# A nanobody against a blue copper protein-like target

A phenylalanine, with a leucine beside it, lends an oily character to one loop of the target, a blue copper protein-like protein from Caryophyllales. The binder is a nanobody (VHH), numbered sequentially along its chain rather than by an antibody scheme. All structures and binding effects described here are model predictions, and experiments might show something different.

Target sequence: MNKKLSTIAISYITILIYLGYAQVISSKVYTVGDNHGWGPGNDYSKWAKGKTFYKGDILVFHYAEGYSVDEVDAKRFKKCDSTYSLYSATDGNSSITLKKSGVHYFIGGLFNECSQGMNLTLTVN

Starting nanobody: EVQLVESGGGLVQAGGSLRLSCVASGISDLSDLTAWYRQPPGNERDWVATIRRRGTAYADSVKGRFTVSRDNAKNTLYLQMNSLEPEDTATYYCWDYRHRIWGQGTLVTVSS

The predicted pose of the binder on its target:
Amino acid sequence: MNKKLSTIAISYITILIYLGYAQVISSKVYTVGDNHGWGPGNDYSKWAKGKTFYKGDILVFHYAEGYSVDEVDAKRFKKCDSTYSLYSATDGNSSITLKKSGVHYFIGGLFNECSQGMNLTLTVN
Amino acid sequence: EVQLVESGGGLVQAGGSLRLSCVASGISDLSDLTAWYRQPPGNERDWVATIRRRGTAYADSVKGRFTVSRDNAKNTLYLQMNSLEPEDTATYYCWDYRHRIWGQGTLVTVSS
């Protein structure tokens, strides 16, 4: 009586679990600062609040000419120092794939913009 | 290939002045994104001053005493250092952000 229904229900549950699992492991694209973009005078800790980042996720930085995005280590982040960066760009539209778990640090490294709020810290799971 | 050469360092008494130069050569001019750094003896390299088309910025420790400037016709970056103090003793490097290159450095020694 219920054997054929049970088999169909188990198949649907398996498909739903697989679709949910696939959705969980999909890469996500974040535009840093949303419509404000990447620049001085924004609070990127607020932008990052409530977001969960995983390996394979992509950060997109949109910024005006004369700015940069630099990924740096913790020591360089504290000093706002972009001269020993892991990644560096000035092209105004930069994409960075999060390849390693742990804490990642980003700064605007050309002028004093980093000390004026052009900085971002996030944790990658 | 771009090469950066600093000059103008030397021994100076506290309260004195020096003018450092950084000359770029090779394939292209100095970029519009250039800076001065310094490395005190036994310490890490620290940012001093940055110049770009829209202005300048200075580390707090040198603000009001140092002036960065640029002569595009001579492809040269300058650092005018006034009211020098013994803690300004360091090797001074220029940094071209777009080319990601350092100069070889010029030593400044400020005696008390």

Each mutant is made from the parent, the best design so far, and compared with it. The starting nanobody has no reliable placement on the target.

## 1. R52M, Y97M

Methionine at both binder positions, 52 in CDR2 and 97 in CDR3, is disfavored by the calculation. A charged side chain and an aromatic one both become flexible and nonpolar. Neither parent nor mutant docks convincingly, so contacts cannot explain the result.

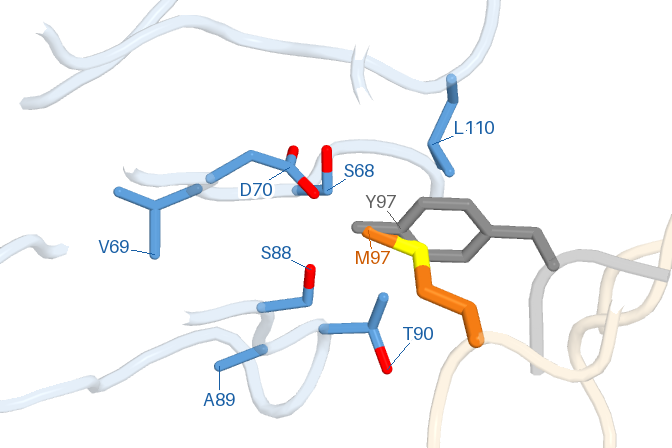
Y97M is shown with the old side chain in gray, the new one in orange and target residues, including Asp70, Ser88 and Leu110, in blue. The close-ups each come from a single predicted structure, whose polar contacts are dashed; the text goes by what most predictions agree on, which may be fewer bonds.

## 2. R52D, G55A, Y97K

The mutant with R52D, G55A and Y97K is predicted to bind worse. CDR2 has a charge reversed and a methyl group added, while CDR3 gains a positive charge. The placement remains uncertain and offers no explanation.

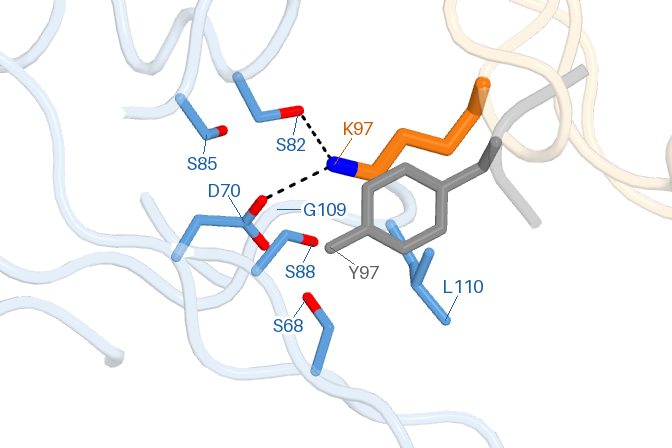
Y97K appears with target residues Ser68, Asp70, Ser88 and Leu110.

## 3. W95N

W95N, in CDR3, is predicted to be harmful. Trading an indole for a small amide removes much nonpolar surface, but without a dependable pose it is unclear where that matters. The starting design remains the parent.

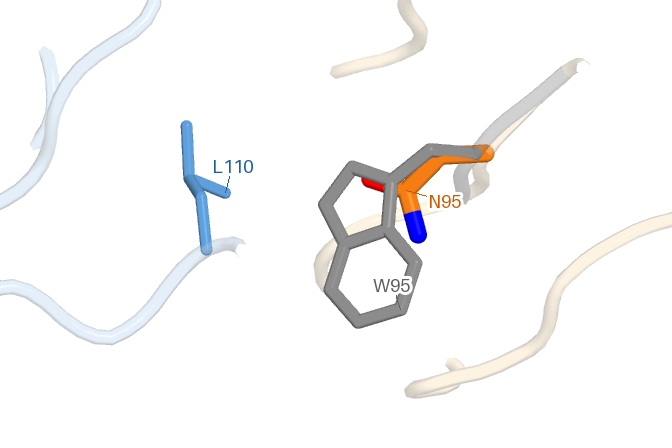
W95N is drawn with target Leu110, the old binder laid onto the new pose.

## 4. L30A, G55L, R100K

The calculation favors L30A, G55L and R100K together, and a credible pose emerges. In CDR2, the new Leu55 rests against target Phe111, a natural pairing of hydrophobic groups. In CDR3, Lys100 hydrogen-bonds to Ser88 on a target strand. Ala30, in CDR1, makes no lasting contact.

The leucine and lysine plausibly help fix the orientation, though no change is isolated. All three carry forward in the new parent.

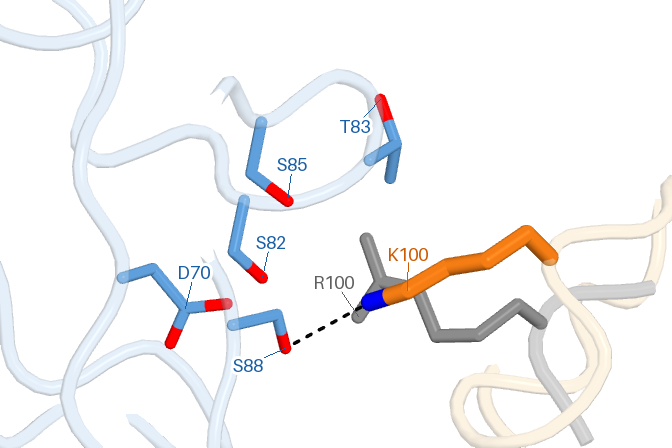
R100K is shown with target residues Asp70, Thr83, Ser85 and Ser88.

## 5. A57P, Y97S, K100M

Combining A57P, Y97S and K100M is predicted to be very harmful, and the pose becomes uncertain. In the parent, CDR2 Ala57 lies against target Phe111. Binder Tyr97 hydrogen-bonds to target Asp70 and Ser88 and nestles against Asp70, Thr90 and Leu110. Serine lacks tyrosine's reach, methionine cannot replace the lysine's hydrogen bond, and proline constrains the backbone. Any of these could contribute.

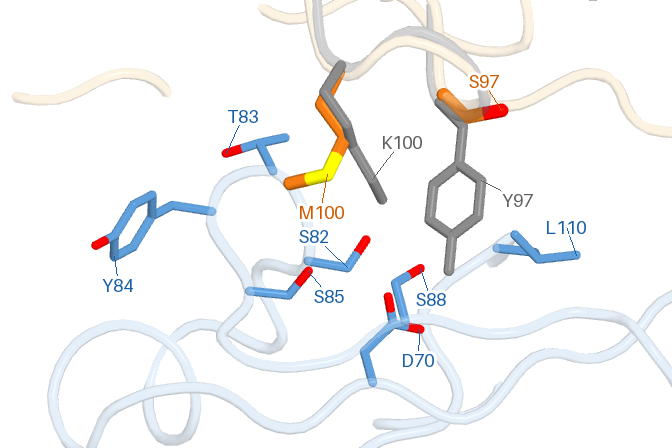
Y97S and K100M are laid onto the parent's pose, with target Asp70, Ser88 and Leu110.

## 6. L33Y, W95Y

With L33Y and W95Y, the nanobody is predicted to bind worse. The parent's Leu33, in CDR1, meets target Leu110, and its Trp95 leans on target Thr83. The mutant has no settled placement. Tyrosine may be too bulky at the first position or too small at the second.

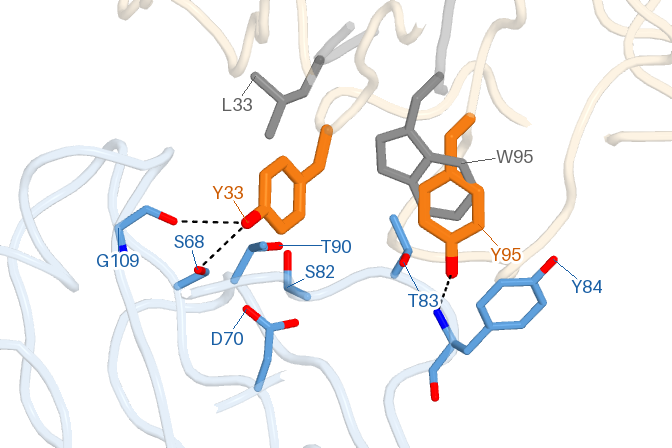
L33Y and W95Y appear with target residues Asp70, Thr83 and Thr90.

## 7. R52Q, W95Y, Y97I

The calculation strongly disfavors the set R52Q, W95Y and Y97I. It alters the binder's Arg52 beside target Phe111, Trp95 beside target Thr83 and Tyr97 beside target Asp70, and no clear pose survives. Isoleucine cannot make tyrosine's side-chain hydrogen bonds, which is one possible cause among several.

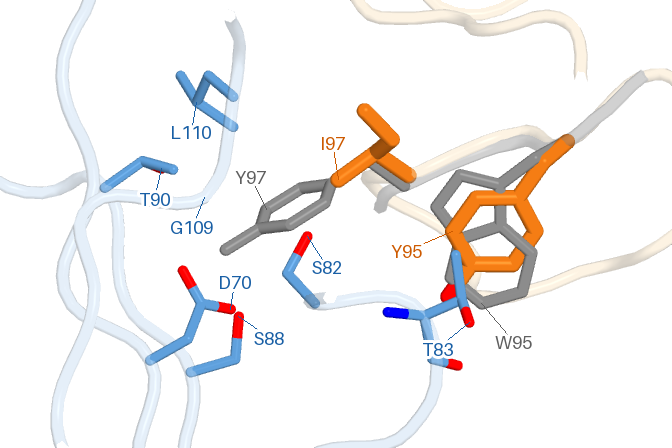
Y97I and W95Y are laid onto the parent's pose, with target Asp70, Thr83, Ser88 and Leu110.

## 8. A57S

A57S alone is predicted to be harmful. The binder's alanine offers a methyl group to target Phe111, whereas the serine mutant cannot be placed reliably. A hydroxyl probably suits this spot poorly, since it would have to shed water beside a nonpolar ring.

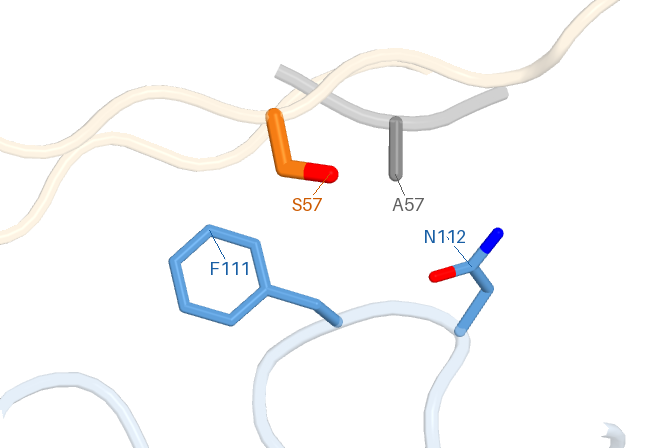
A57S is shown with target Phe111 and Asn112.

## 9. A57Y

The A57Y mutant is predicted to bind worse. Tyrosine could in principle stack with target Phe111, yet the docking becomes uncertain. Taken with the serine result, this suggests that binder position 57 has little room for anything larger than alanine.

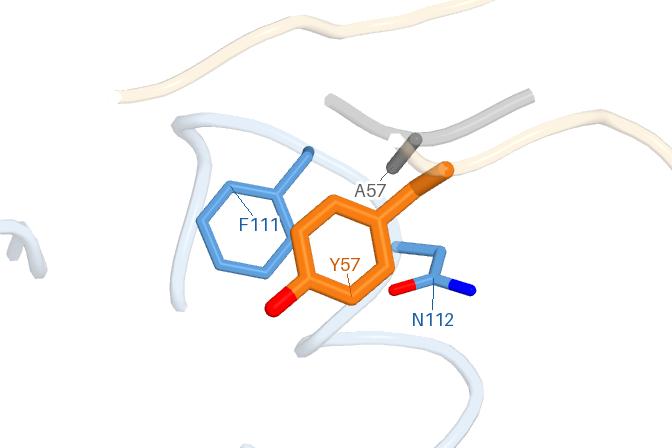
A57Y is shown with target Phe111 and Asn112.

## 10. I51P, R52N, K100V

Together, I51P, R52N and K100V are strongly disfavored by the calculation. In the parent's CDR2, Ile51 only grazes target Phe111 while Arg52 presses against it. The mutant lacks a trustworthy pose. Proline may distort CDR2, and valine forfeits the hydrogen bond to target Ser88, but the effects cannot be separated.

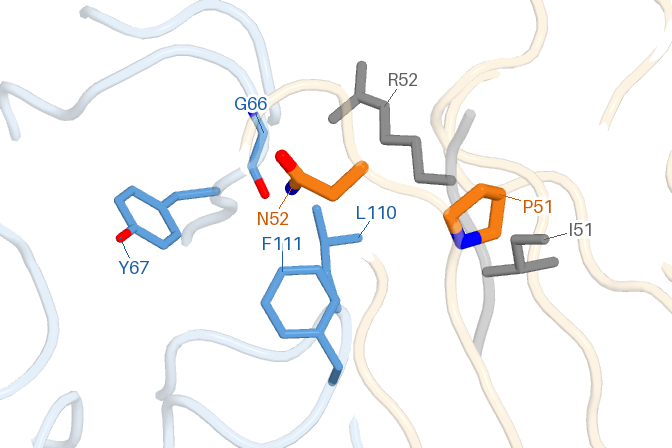
R52N and I51P appear with target Gly66, Tyr67, Leu110 and Phe111.

## 11. W95L

W95L is predicted to be very harmful on its own. The parent's Trp95 lies against target Thr83, and with leucine the placement is no longer secure. Since asparagine and the tyrosine-containing mutants also lose ground, the broad indole seems to supply something that hydrophobicity alone does not.

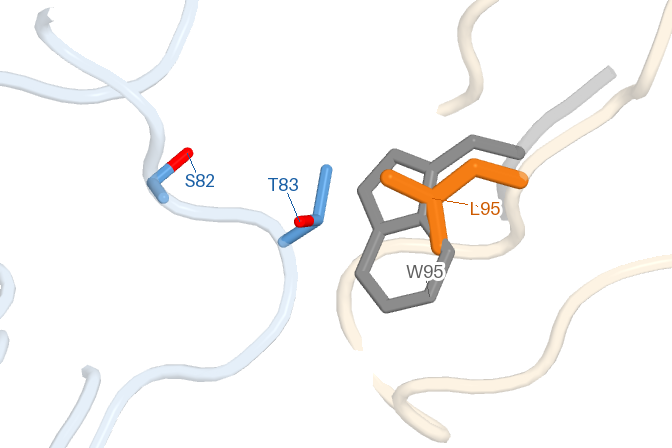
W95L is drawn with target Ser82 and Thr83.

## 12. L55V, A57I, Y97R

Much worse binding is predicted for L55V, A57I and Y97R, with no well-defined pose. Binder Leu55 and Ala57 both contact target Phe111, and β-branched replacements may fit the ring poorly. Arginine at 97 could in principle pair with target Asp70, but nothing here supports such a salt bridge.

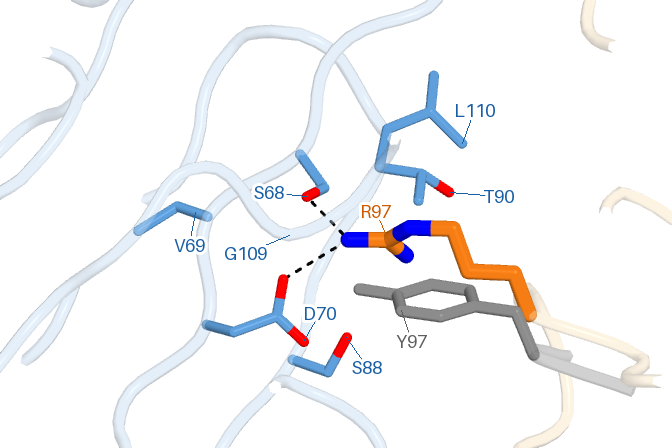
Y97R is shown with target residues Asp70, Ser88, Thr90 and Leu110.

## 13. L33I

L33I is predicted to be helpful. Where the binder's leucine contacts target Leu110, isoleucine reaches both Leu110 and Thr90. Elsewhere, binder Trp47 now meets target Phe111, and binder Thr50 meets target Leu110. Binder Tyr97 lies against target Ser88 instead of hydrogen-bonding to it, and keeps its bond to Asp70.

The two isomers are alike in size, so the gain probably comes from shape, with the shifted branch letting the surfaces sit closer. This mutant becomes the parent.

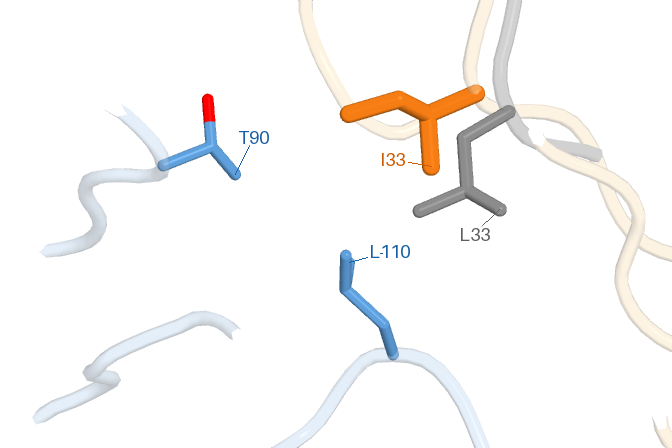
L33I is shown with target Thr90 and Leu110.

## 14. T56W, Y97F, R98K

The mutant carrying T56W, Y97F and R98K is predicted to bind far worse, and its position on the target is unresolved. In the parent, CDR2 Thr56 only brushes target Phe111, and CDR3 Arg98 has no persistent partner. Losing the Tyr97 hydroxyl that bonds to target Asp70 is the obvious suspect, though the bulky tryptophan could also interfere.

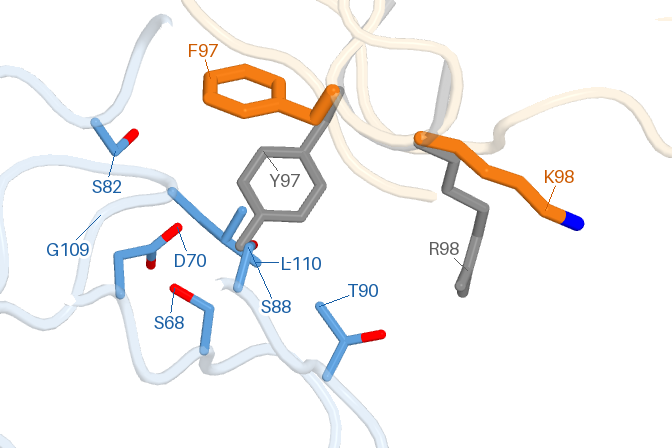
Y97F and R98K appear with target residues Asp70, Ser88, Thr90 and Leu110.

## 15. R53I, R98K

Pairing R53I with R98K is strongly disfavored by the calculation. The parent's Arg53, in CDR2, forms a salt bridge with target Glu65 that isoleucine cannot make, and the mutant has no reliable pose. The lost charge pair seems a likelier cause than the conservative R98K, although neither is tested alone.

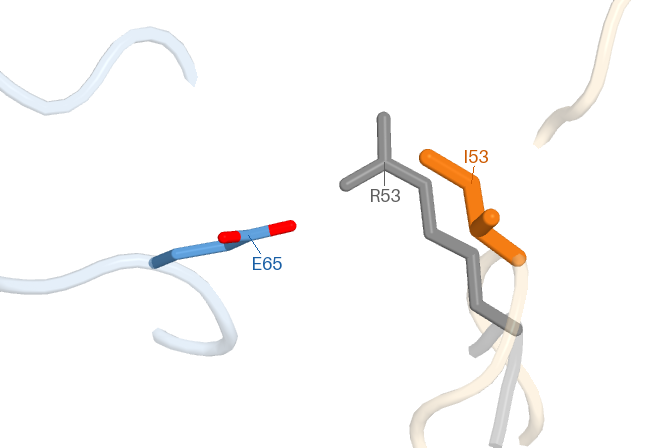
R53I is drawn with target Glu65.

## 16. Y97E

Y97E is predicted to be very harmful. It removes the binder ring that sits among target Asp70, Ser88, Thr90 and Leu110, and the docking becomes doubtful. In the parent's orientation, glutamate would also bring a negative charge toward Asp70, probably adding repulsion to the lost packing.

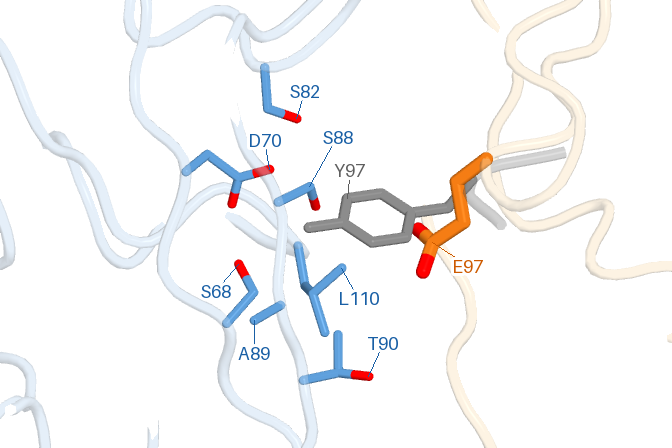
Y97E is shown with target residues Asp70, Ser88, Thr90 and Leu110.

## 17. R52I

The calculation disfavors R52I. In this parent, Arg52 makes only glancing contact with target Gly66, Tyr67, Thr90, Leu110 and Phe111, yet isoleucine leaves the pose unsettled. Such light contacts explain little, though a branched, nonpolar side chain may be a poor neighbor for the target's loop backbone.

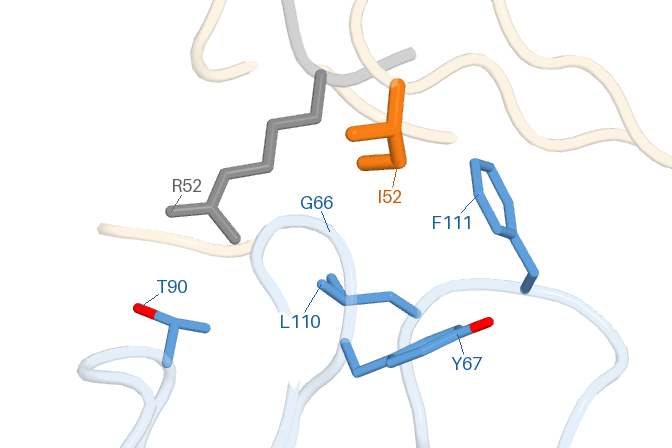
R52I appears with target Gly66, Tyr67, Thr90, Leu110 and Phe111.

## 18. Y97F

With Y97F alone, the nanobody is predicted to bind far worse. The ring remains and only the hydroxyl goes, but that is enough to lose a dependable placement. This points to the hydrogen bond with target Asp70 as an anchor, and it could account for mutant 14 without the other changes.

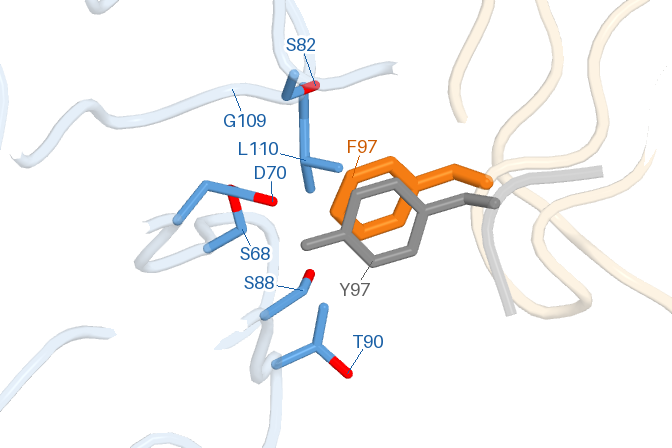
Y97F is drawn with target residues Asp70, Ser88, Thr90 and Leu110.

## 19. R52N, A57G

R52N with A57G is strongly favored by the calculation. In place of arginine's loose contacts, binder Asn52 hydrogen-bonds to the backbone of target Gly66. Binder Gly57 only skims target Phe111, where alanine sits against it. Nearby, binder Arg54 gains contact with target Glu65, and binder Leu55 with target Gly66 and Tyr67.

The smaller residues may let CDR2 settle against this loop, consistent with the poor showing of larger residues at 57. Neither change earns the credit alone, and R52N also occurs in the strongly disfavored mutant 10, with different companions and a different parent. Both changes are kept.

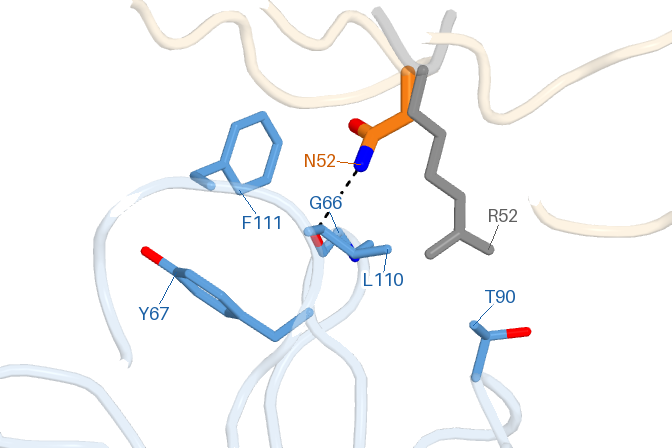
R52N is shown with target Gly66, Tyr67, Thr90, Leu110 and Phe111.

## The resulting design

Mutant 19 is the best design overall. It carries L30A, L33I, R52N, G55L, A57G and R100K, has a confidently modelled interface, and is predicted to bind far better than the start.

Final sequence: EVQLVESGGGLVQAGGSLRLSCVASGISDASDITAWYRQPPGNERDWVATINRRLTGYADSVKGRFTVSRDNAKNTLYLQMNSLEPEDTATYYCWDYRHKIWGQGTLVTVSS

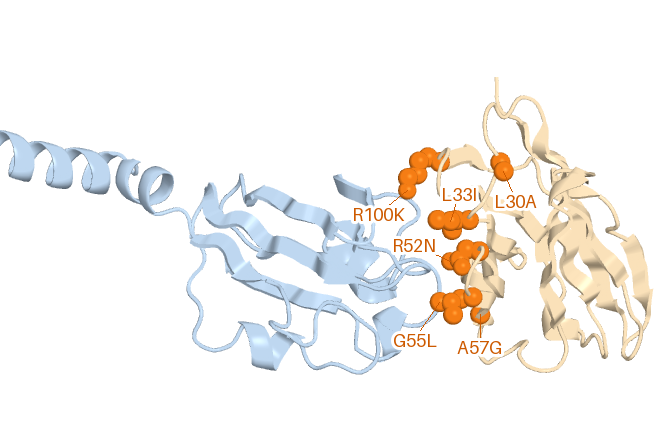
The final complex is shown with the target in pale blue, the binder in pale orange and the side chains that differ from the start as orange spheres.

## What this target wants from a binder

The predictions favor a close, largely nonpolar fit around target Leu110 and Phe111, supplied by binder Ile33, Trp47, Thr50 and Leu55. Thr50 also hydrogen-bonds to the Leu110 backbone. Isoleucine is preferred to leucine at 33, and position 57 does best as alanine or, alongside Asn52, glycine.

Around that patch, they favor specific polar partners. The best supported is binder Tyr97, with its ring against target Thr90 and Leu110 and its hydroxyl bonded to Asp70. In CDR2, a short amide at 52 reaches the target's Gly66 backbone, and arginines at 53 and 54 form salt bridges with target Glu65. Binder Lys100 bonds to target Ser88, and framework Glu44 pairs with target Lys79. Target Thr83 is met by binder aromatics: Trp95 and the framework's Tyr37 and Trp102. The framework roles rest on the modelled structure alone, since no mutant tests them.

The predictions argue against replacing Tyr97, even with phenylalanine, shrinking Trp95, enlarging position 57 or putting isoleucine at 52. With less certainty, because those changes come in combinations, they also discourage proline in CDR2 and removing the positive charge at 53 or 100.